User: The target is the EfeO-type cupredoxin-like domain-containing protein from Bacteroidota.
Target sequence: MACTSQKDSNKETQEAVHTATTQKVVIENMQFNPGQVTLMPGDTVLFINKDIVAHNVTEENKAWASPNLPANQEFKIKVDTSFNYFCSLHPVMKGKVIVEN
Starting antibody, heavy chain then light chain, each numbered from 1 along the sequence shown: VH: DVQLQESGPSLVKPSQTLSLTCSVTGDSITRDLYSWIRKFPGNRLEYMGYVDPDGRTLYNPSLKSRISITRDTSKNQYYLDLNSVTTEDTATYYCANLNRDYWGQGTLVTVSA VL: DIVLTQSPATLSVTPGNSVSLSCRASQSVKNSLHWYQQKSHESPRLLIKFASERVSGIPSRFSGSGSGTDFTLSINSVETEDFGMYFCQQVQSDVLTFGGGTKLEIK

Backbone model:
């Protein structure tokens, strides 16, 4: 009976260790690519601007924003909660981060 | 399969307004930046400005008091107006989507009395 | 404004030889520099993005290098279809600027 934990142990082993990852969002063609990423708490999103004009990453309620990012510049953010964002220089450009356990 | 084509007069008199149309097919002009660029005699290129998906514009400061870029999204066209032209505005004018490297064929506009 | 100075203004070359074209920026543009080709009676065509990233479909004889203020476009073993104008363009600033161009012509 002490081995009934194998199923739970395997599940806990698979679930208990999440090595933080970085997910890339490429800003190109006036879009965030991909427009939605799904992450776990403590993961990082890396934004890189591949357009010829500056863009930024602004939380939908403007609680925070990246600096303006000229071509080929990057912005990293460690995420713990879901949020929607947009480029405040080009508000039609929208994206979403979903954080799941 | 995206095409841009410039149209408008090939001859404009000094002090008049140079007006050009770019007709875009194969994609919506509301999905990217659309620009005007010109090439002078002697092969110098000048970036003139853009209109973005929100209809906002950015203009080269050297032209800021004379240039207007507008669009008609229902026709999928955007426009260049350059006021108070002189012979120094003689150039081949291109419309372009620079992010994706789509260019029109260019149209020569001569400013001459 | 960021001024881009290209040299030489004209470069005469026999097909099969290799060439290097220079672009110097008045201030750092990091790696935000593009290279265009314009053949006679054609529109410009993008060759290299971000100093060294060759555009899909551009022959491997074209390569870009440099960063900051000094940039080079190299054409290894020039072919007859390569003759024309070459322009650098900086995209560090939203007010984009072009270099004055280098004319590549047959010797």
């Amino acid at each position: 009976m002490a081995c009934t934990s194998q199923k739970d142990s395997n599940k806990e082993t698979q679930e208990a260790v999440h090595t933080a990852t970085t997910q890339k969002v490429v800003i190109e063609n006036m879009q965030f690519n991909p427009g939605q990423v799904t992450l776990m708490p403590g993961d990082t999103v890396l934004f890189i601007n591949k357009d010829i004009v500056a863009h930024n990453v602004t939380e939908e309620n403007k609680a925070w924003a990246s600096p303006n990012l000229p071509a080929n510049q990057e912005f990293k953010i460690k995420v713990d909660t879901s949020f929607n964002y947009f480029c405040s220089l080009h508000p039609v450009m929208k994206g979403k981060v979903i954080v799941e356990n | 399969d995206v095409q841009l084509q410039e149209s408008g007069p090939s001859l404009v008199k000094p002090s008049q307004t140079l007006s050009l149309t770019c007709s875009v097919t194969g994609d919506s002009i509301t999905r990217d930046l659309y620009s005007w660029i010109r090439k002078f005699p002697g092969n110098r290129l000048e970036y003139m400005g853009y209109v973005d998906p929100d209809g906002r514009t950015l203009y080269n400061p050297s032209l800021k008091s004379r240039i207007s870029i507008t669009r008609d999204t229902s026709k999928n066209q955007y426009y260049l107006d350059l006021n108070s032209v002189t012979t120094e505005d003689t150039a081949t004018y291109y419309c372009a989507n620079l992010n994706r490297d789509y260019w029109g064929q260019g149209t020569l506009v001569t400013v001459s009395a | 404004d960021i001024v881009l100075t290209q040299s030489p203004a004209t470069l005469s070359v026999t097909p099969g030889n290799s060439v290097s074209l220079s672009c110097r920026a008045s201030q750092s543009v990091k790696n935000s520099l593009h290279w265009y080709q314009q053949k006679s009676h054609e529109s410009p065509r993008l060759l290299i993005k971000f100093a060294s990233e060759r555009v899909s479909g551009i022959p491997s004889r074209f390569s870009g290098s440099g960063s900051g203020t000094d940039f080079t476009l190299s054409i290894n073993s020039v072919e007859t279809e390569d003759f024309g104008m070459y322009f650098c363009q900086q995209v560090q600033s939203d007010v984009l600027t072009f270099g004055g161009g280098t004319k590549l012509e047959i010797k």
Structures and outcomes alike are computed here, not measured, so every statement about binding is a prediction.

User: The first variant carries four mutations: heavy-chain P to F at position 53, D to Y at position 54 and L to Y at position 98, plus light-chain Q to L at position 92. Is this set expected to be affinity-enhancing or affinity-reducing?

Reply: Expected to be strongly reducing, so the starting design remains the running best. There, heavy-chain P53 and D54, both in CDR-H2, sit against target V92. P53 also touches target M30, and the D54 side chain hydrogen-bonds to the backbone of V92. In CDR-H3, L98 rests on target I52, while light-chain Q92 in CDR-L3 lies against target P70. The model finds no reliable placement for the variant, so its new contacts can't be read. Three added aromatic rings may be too bulky for these spots, but the four mutations can't be separated.

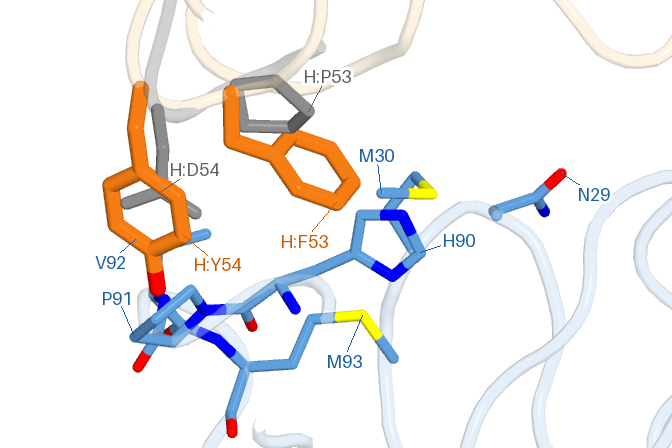
Heavy-chain D54Y and P53F near target N29, M30, H90, P91, V92 and M93, with the old side chains in gray, the new ones in orange and the target's residues in blue. In every panel, a dashed line is a polar contact in that particular model; the discussion ignores those that don't recur across predictions.

User: Next, again from the starting design: heavy-chain D to L at position 54 and R to K at position 100, with light-chain F to L at position 50 and V to I at position 91. Is this likely to strengthen binding?

Reply: No, it probably weakens it by a wide margin, and the starting design stays in place. Heavy-chain D54 loses its charged group, and with it the means to hydrogen-bond to the backbone of target V92. Heavy-chain R100, in CDR-H3, packs against target N29. Light-chain F50, in CDR-L2, covers target K50, A71 and N72, and V91 in CDR-L3 touches I52 and A71. Leucine at position 50 has no aromatic ring to offer, which may matter. No dependable pose emerges, so the blame can't be divided.

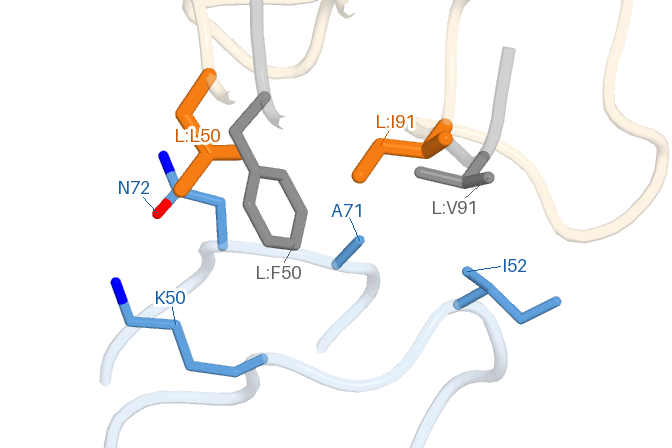
Light-chain F50L and V91I beside target K50, I52, A71 and N72.

User: Now heavy-chain D to R at position 32 and D to N at position 54, with light-chain S to A at position 32 and L to F at position 96. How does this variant bind the target compared with the running best?

Reply: It is predicted to bind more tightly, and all four mutations carry forward. Heavy-chain D32, in CDR-H1, only packed on target N29. R32 packs on N29 and Q31, and its side chain hydrogen-bonds to the backbone of N29. Heavy-chain N54 trades the bond to the V92 backbone for one to the L89 backbone. Light-chain F96, in CDR-L3, packs on I52 and V53, where L96 made only slight contact with I52. There are losses too: light-chain A32 can't make S32's hydrogen bond to the backbone of A71, and light-chain K30 drops its bond to Q73. Longer reach at 32 and a larger ring at 96 plausibly help, but no single mutation can take the credit.

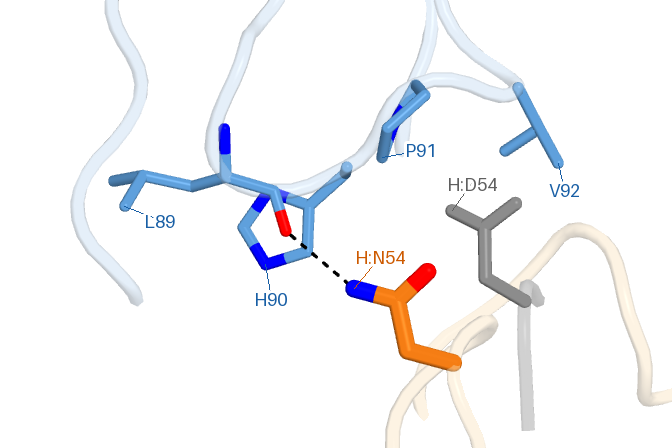
Heavy-chain D54N beside target L89, H90, P91 and V92.

User: On that new running best, take heavy-chain R to Y at position 32, L to P at position 33, N to D at position 54 and R to D at position 100. Does this variant lose or gain affinity?

Reply: It is predicted to lose a great deal of affinity, and the running best is unchanged. The mutations replace R32, with its bond to the N29 backbone; L33, which packs on target M30 and V53; N54, bonded to the L89 backbone; and R100, packed on N29. No trustworthy pose results. Two positive charges disappear and two negative ones arrive, which may suit this surface poorly, though the set doesn't show which change matters most.

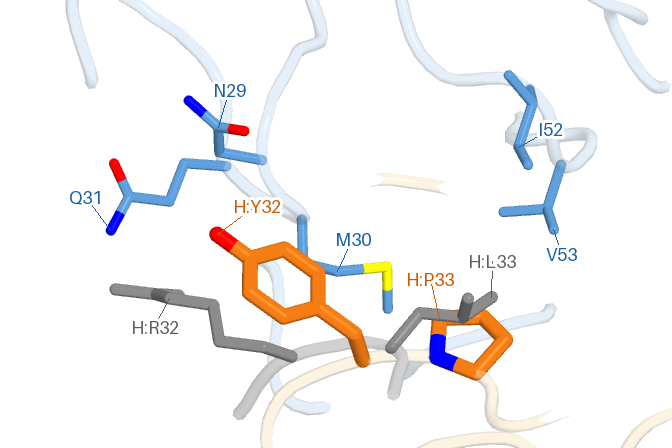
Heavy-chain R32Y and L33P near target N29, M30, Q31, I52 and V53.

User: A smaller set: heavy-chain L to I at position 33 and P to L at position 53. Is it expected to be affinity-enhancing or affinity-reducing?

Reply: Expected to be strongly reducing, so neither mutation is kept. L33 sits on target M30 and V53, and P53 on M30 and V92. Both replacements are still hydrophobic, so a loss of greasy character isn't the explanation. Side-chain shape may matter here, but the model gives no clear pose to confirm that, and the two mutations are tested together.

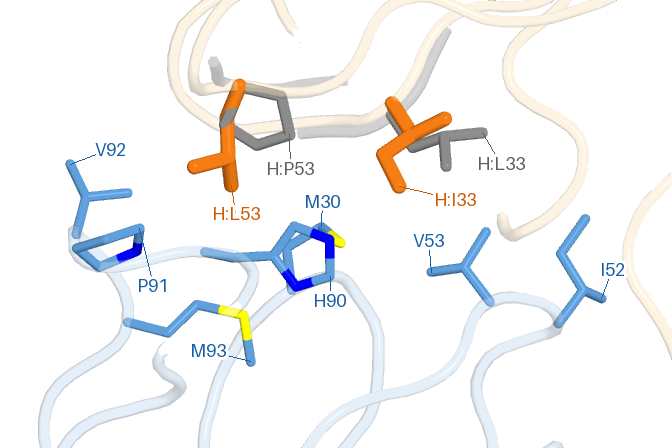
Heavy-chain P53L and L33I near target M30, I52, V53, H90, P91, V92 and M93.

User: What about heavy-chain R to D at position 32 with R to N at position 56? Is that likely to strengthen binding?

Reply: No, it probably weakens it severely, and the running best stands. R32 holds target N29 through packing and a side-chain bond to its backbone, and also packs on Q31. R56, in CDR-H2, hydrogen-bonds to the backbone of L89. Aspartate is shorter than arginine and opposite in charge, so it probably can't replace R32's contacts. The variant has no well-defined pose, and the share due to R56 is unknown.

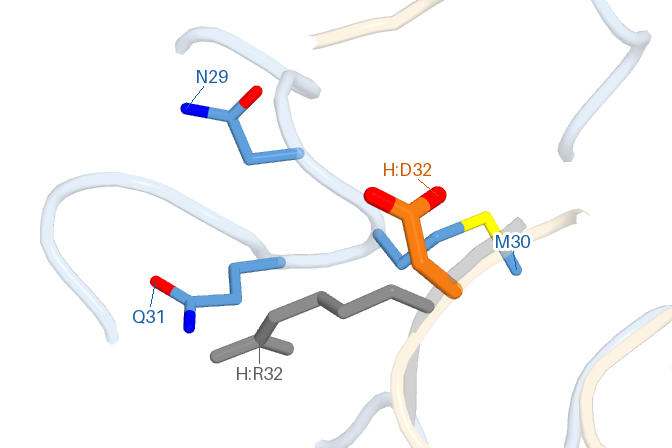
Heavy-chain R32D beside target N29, M30 and Q31.

User: And heavy-chain Y to H at position 50 with P to D at position 53? How does that variant bind compared with the running best?

Reply: It is predicted to bind far more weakly, and it is set aside. Y50, in CDR-H2, packs on target V53, while P53 packs on M30 and V92. Those are hydrophobic neighbors, so a charged aspartate at 53 is probably a poor match, and histidine is a smaller, more polar ring than tyrosine. With no firm pose, the two effects can't be told apart.

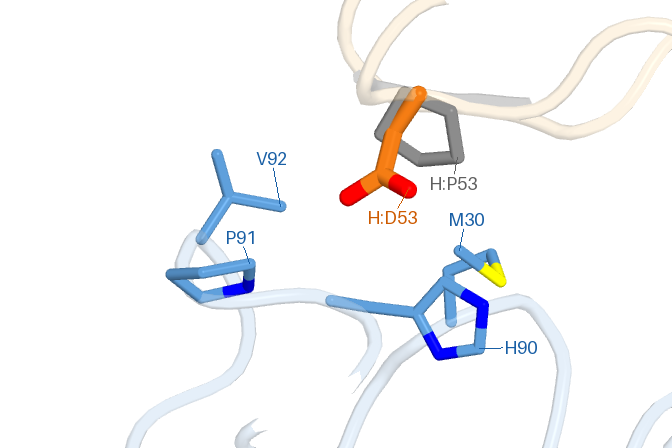
Heavy-chain P53D near target M30, H90, P91 and V92.

User: Next, heavy-chain R to K at position 31 and light-chain N to S at position 31. Does this variant gain or lose affinity?

Reply: It is predicted to gain affinity, and both mutations join the running best. The contacts don't explain why. Heavy-chain R31, in CDR-H1, only grazes target N29, M30 and V92, and K31 only grazes N29 and M30. Light-chain position 31, in CDR-L1, brushes N72 with either residue. The positive charge on the heavy chain is kept, but the gain can't be assigned to either mutation.

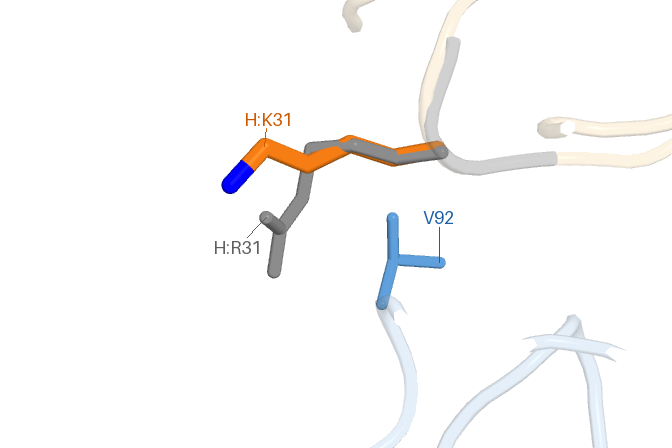
Heavy-chain R31K beside target V92.

User: A single mutation now: light-chain Q to W at position 92. Is it expected to be affinity-enhancing or affinity-reducing?

Reply: Expected to be reducing, so Q92 stays. In the running best this CDR-L3 residue has no lasting contact with the target. W92 does gain some, packing on target P70 and Q73, yet the prediction still worsens. Perhaps the bulky ring costs more than its new contacts return. The contacts alone don't show where that cost falls.

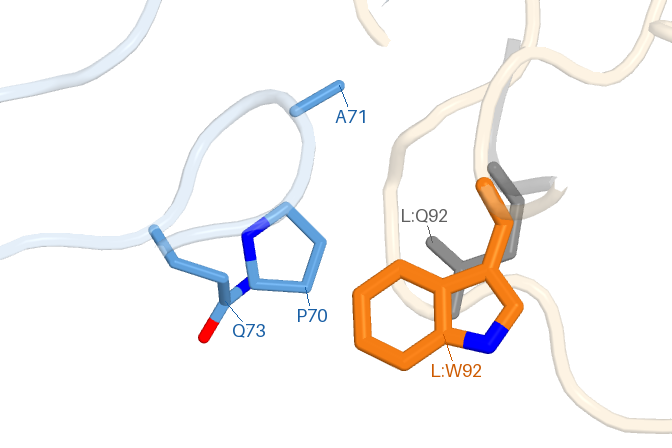
Light-chain Q92W near target P70, A71 and Q73.

User: Another single mutation: heavy-chain Y to W at position 34. Is it likely to strengthen binding?

Reply: Yes, likely, and W34 is carried forward. Neither Y34 nor W34, in CDR-H1, has steady contact with the target, so any benefit must be indirect. The one recorded change is next door, where heavy-chain L33 now also packs on target I52. The larger ring may help support L33, but that is only an inference.

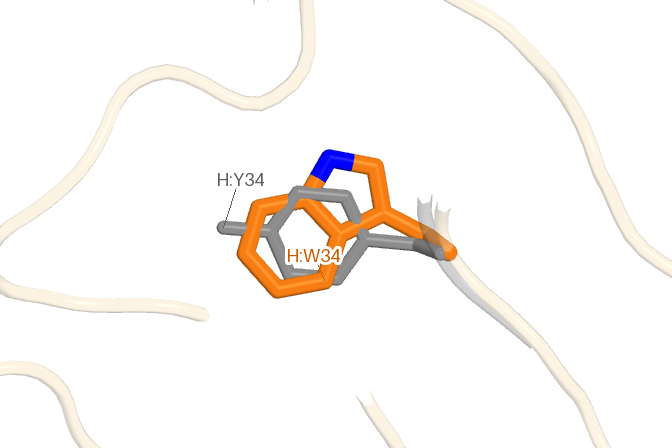
Heavy-chain Y34W, with no target residue close enough to be drawn.

User: Then heavy-chain L to T at position 33, alone. How does this variant bind compared with the running best?

Reply: It is predicted to bind far more weakly, so L33 is retained. L33 packs on target M30, I52 and V53, whereas T33 only skims M30 and V53. Nearby, R32 loses its packing on Q31 and P53 its packing on V92, while heavy-chain N99 gains packing on N29. Threonine is smaller and more polar, which probably suits this hydrophobic patch less well. Here the loss does belong to position 33.

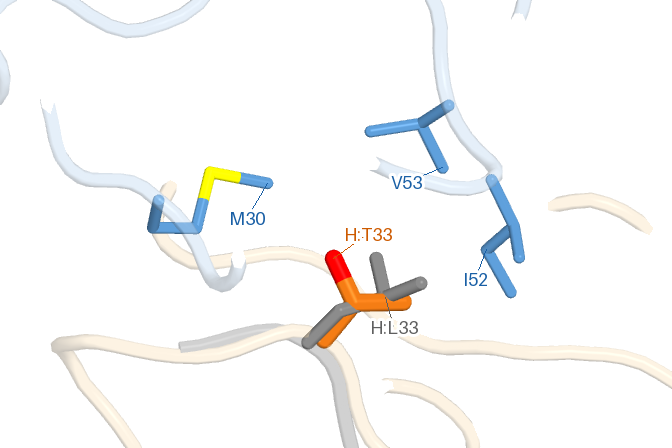
Heavy-chain L33T beside target M30, I52 and V53.

User: Heavy-chain R to G at position 32, also alone: does it gain or lose affinity?

Reply: It is predicted to lose much of its affinity, and R32 stays. Glycine has no side chain to bond to the N29 backbone or pack on Q31, and only slight contact with target N29 and M30 is left. The bond to the L89 backbone passes from heavy-chain N54 to R56, which doesn't rescue the prediction. This variant isolates the value of R32.

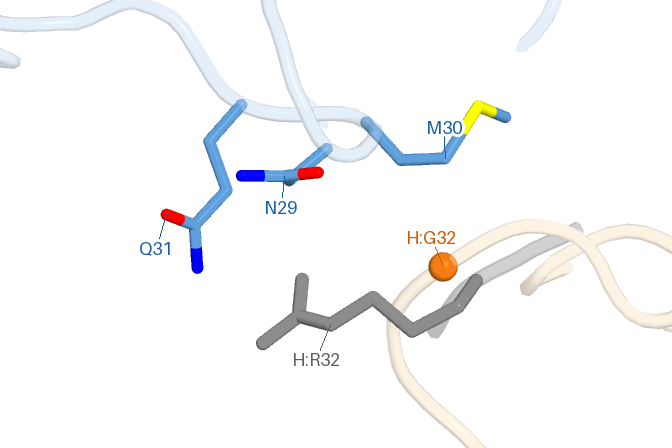
Heavy-chain R32G beside target N29, M30 and Q31.

User: Four heavy-chain mutations at once: R to D at position 32, P to I at 53, N to L at 54 and R to K at 100. Is the set expected to be affinity-enhancing or affinity-reducing?

Reply: Expected to be strongly reducing, and none is kept. D32 merely grazes target M30, and K100 has only light contact with N29, where R100 packed. I53 still packs on M30 but exchanges V92 for H90. L54, unable to hydrogen-bond through its side chain, leaves the L89 backbone to R56. L33 also loses M30, and heavy-chain N97 its bond to N29. Much of the grip around N29 is gone, a likely reason for the drop, though the mutations' shares remain unknown.

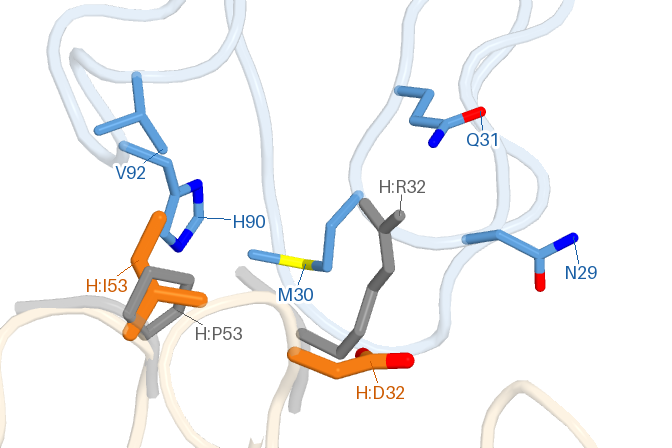
Heavy-chain P53I and R32D near target N29, M30, Q31, H90 and V92.

User: Heavy-chain R to Y at position 100, by itself: is it likely to strengthen binding?

Reply: No, it probably weakens it greatly, so R100 remains. R100 packs on target N29, while Y100 turns up against I52 instead. L98 gains packing on V53 and R56 bonds to the L89 backbone, but L33 loses I52, N54 loses its L89 bond and N97 its bond to N29. The new aromatic contact apparently doesn't make up for what arginine provided.

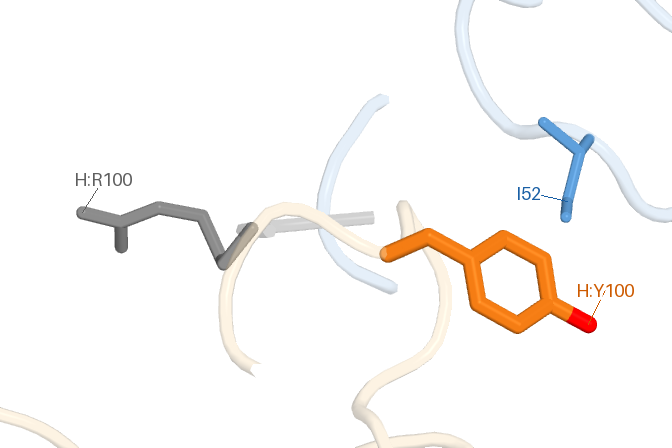
Heavy-chain R100Y beside target I52, with the old binder laid onto the new pose.

User: How does the variant with heavy-chain K to Q at position 31 bind compared with the running best?

Reply: It is predicted to bind about equally well, so the running best keeps K31. Both side chains only skim target N29, M30 and V92. Glutamine is polar but uncharged, which suggests that a positive charge isn't essential at this position.

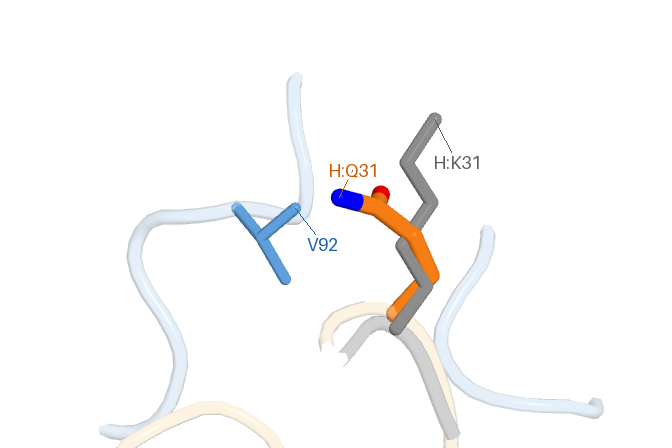
Heavy-chain K31Q beside target V92.

User: Does light-chain F to I at position 96 gain or lose affinity?

Reply: It is predicted to lose a lot, and F96 is kept. Both residues pack on target I52, so the listed contacts don't account for the size of the drop. Isoleucine is smaller and lacks an aromatic ring, which may leave this part of CDR-L3 less well filled.

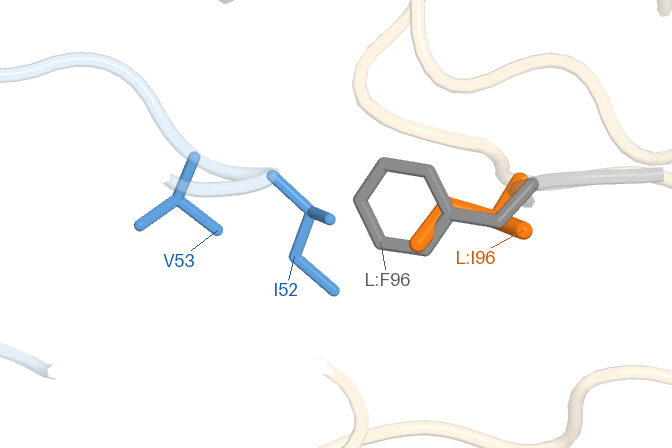
Light-chain F96I near target I52 and V53.

User: Last, heavy-chain R to D at position 32 with R to E at position 56. Is this expected to be affinity-enhancing or affinity-reducing?

Reply: Expected to be strongly reducing, so the running best holds. D32 only grazes target N29 and M30, losing R32's backbone bond and its packing on Q31. Position 56 has no steady contact before or after. L33 also loses I52, and N97 its bond to N29. Reversing the charge at 32 is a plausible cause, but the second mutation clouds the verdict.

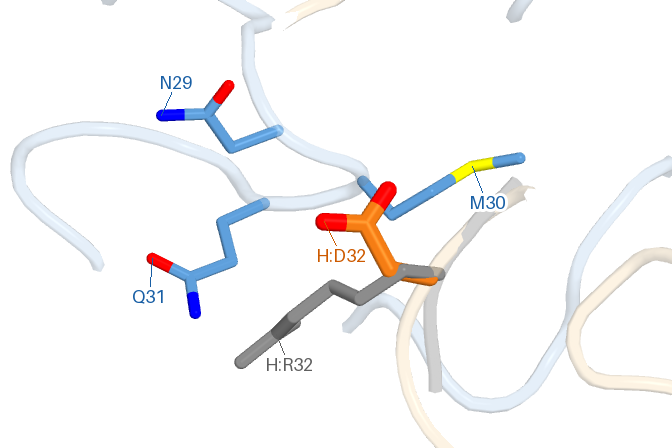
Heavy-chain R32D beside target N29, M30 and Q31.

User: Which design is the overall best, and how does it differ from the start?

Reply: It is the running best that includes heavy-chain W34. It carries heavy-chain K31, R32, W34 and N54, and light-chain S31, A32 and F96. It is predicted to bind far more tightly than the starting design, and its modelled interface is confident.
Final design, heavy chain then light chain: VH: DVQLQESGPSLVKPSQTLSLTCSVTGDSITKRLWSWIRKFPGNRLEYMGYVDPNGRTLYNPSLKSRISITRDTSKNQYYLDLNSVTTEDTATYYCANLNRDYWGQGTLVTVSA VL: DIVLTQSPATLSVTPGNSVSLSCRASQSVKSALHWYQQKSHESPRLLIKFASERVSGIPSRFSGSGSGTDFTLSINSVETEDFGMYFCQQVQSDVFTFGGGTKLEIK

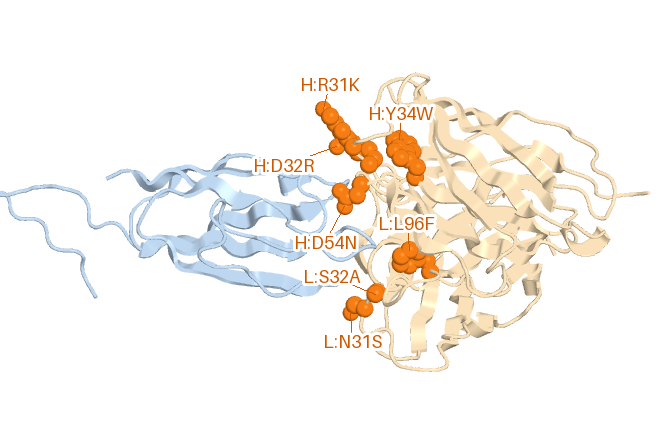
The whole final complex, with the target in pale blue, the binder in pale orange and the side chains that differ from the start as orange spheres.

User: So what does this target want from a binder?

Reply: The predictions favor a heavy chain that grips target N29 and covers the hydrophobic patch of M30, I52, V53 and V92. At heavy-chain 32, they favor a long, positively charged arginine: glycine alone is costly, and aspartate or tyrosine fares badly in combinations. R100 also looks important, since tyrosine alone is costly there. L33 should stay hydrophobic. Threonine alone fails, and even isoleucine does poorly, though only alongside a change at 53.

Keeping P53 is the cautious choice, because phenylalanine, leucine, aspartate and isoleucine all appear in much weaker variants, but never alone. N54, which bonds to the L89 backbone, arrived in a favorable set, so its own value is unproven. W34 helps without touching the target, and position 31 accepts lysine or glutamine equally.

On the light chain, an aromatic F96 against I52 is favored over isoleucine. Q92 is better left alone than changed to tryptophan, even though tryptophan adds contacts. The final model also keeps salt bridges from K49 to target E28 and from E53 to target K50, packing by F50 on K50, A71 and N72, and heavy-chain N99's hydrogen bonds to D51 and the I52 backbone. K49, E53 and N99 were never varied, so their importance is inferred from contacts alone.

What to avoid, on these predictions, is losing the arginines at 32 and 100, putting polar residues in the hydrophobic patch, or assuming that more contact always means tighter binding.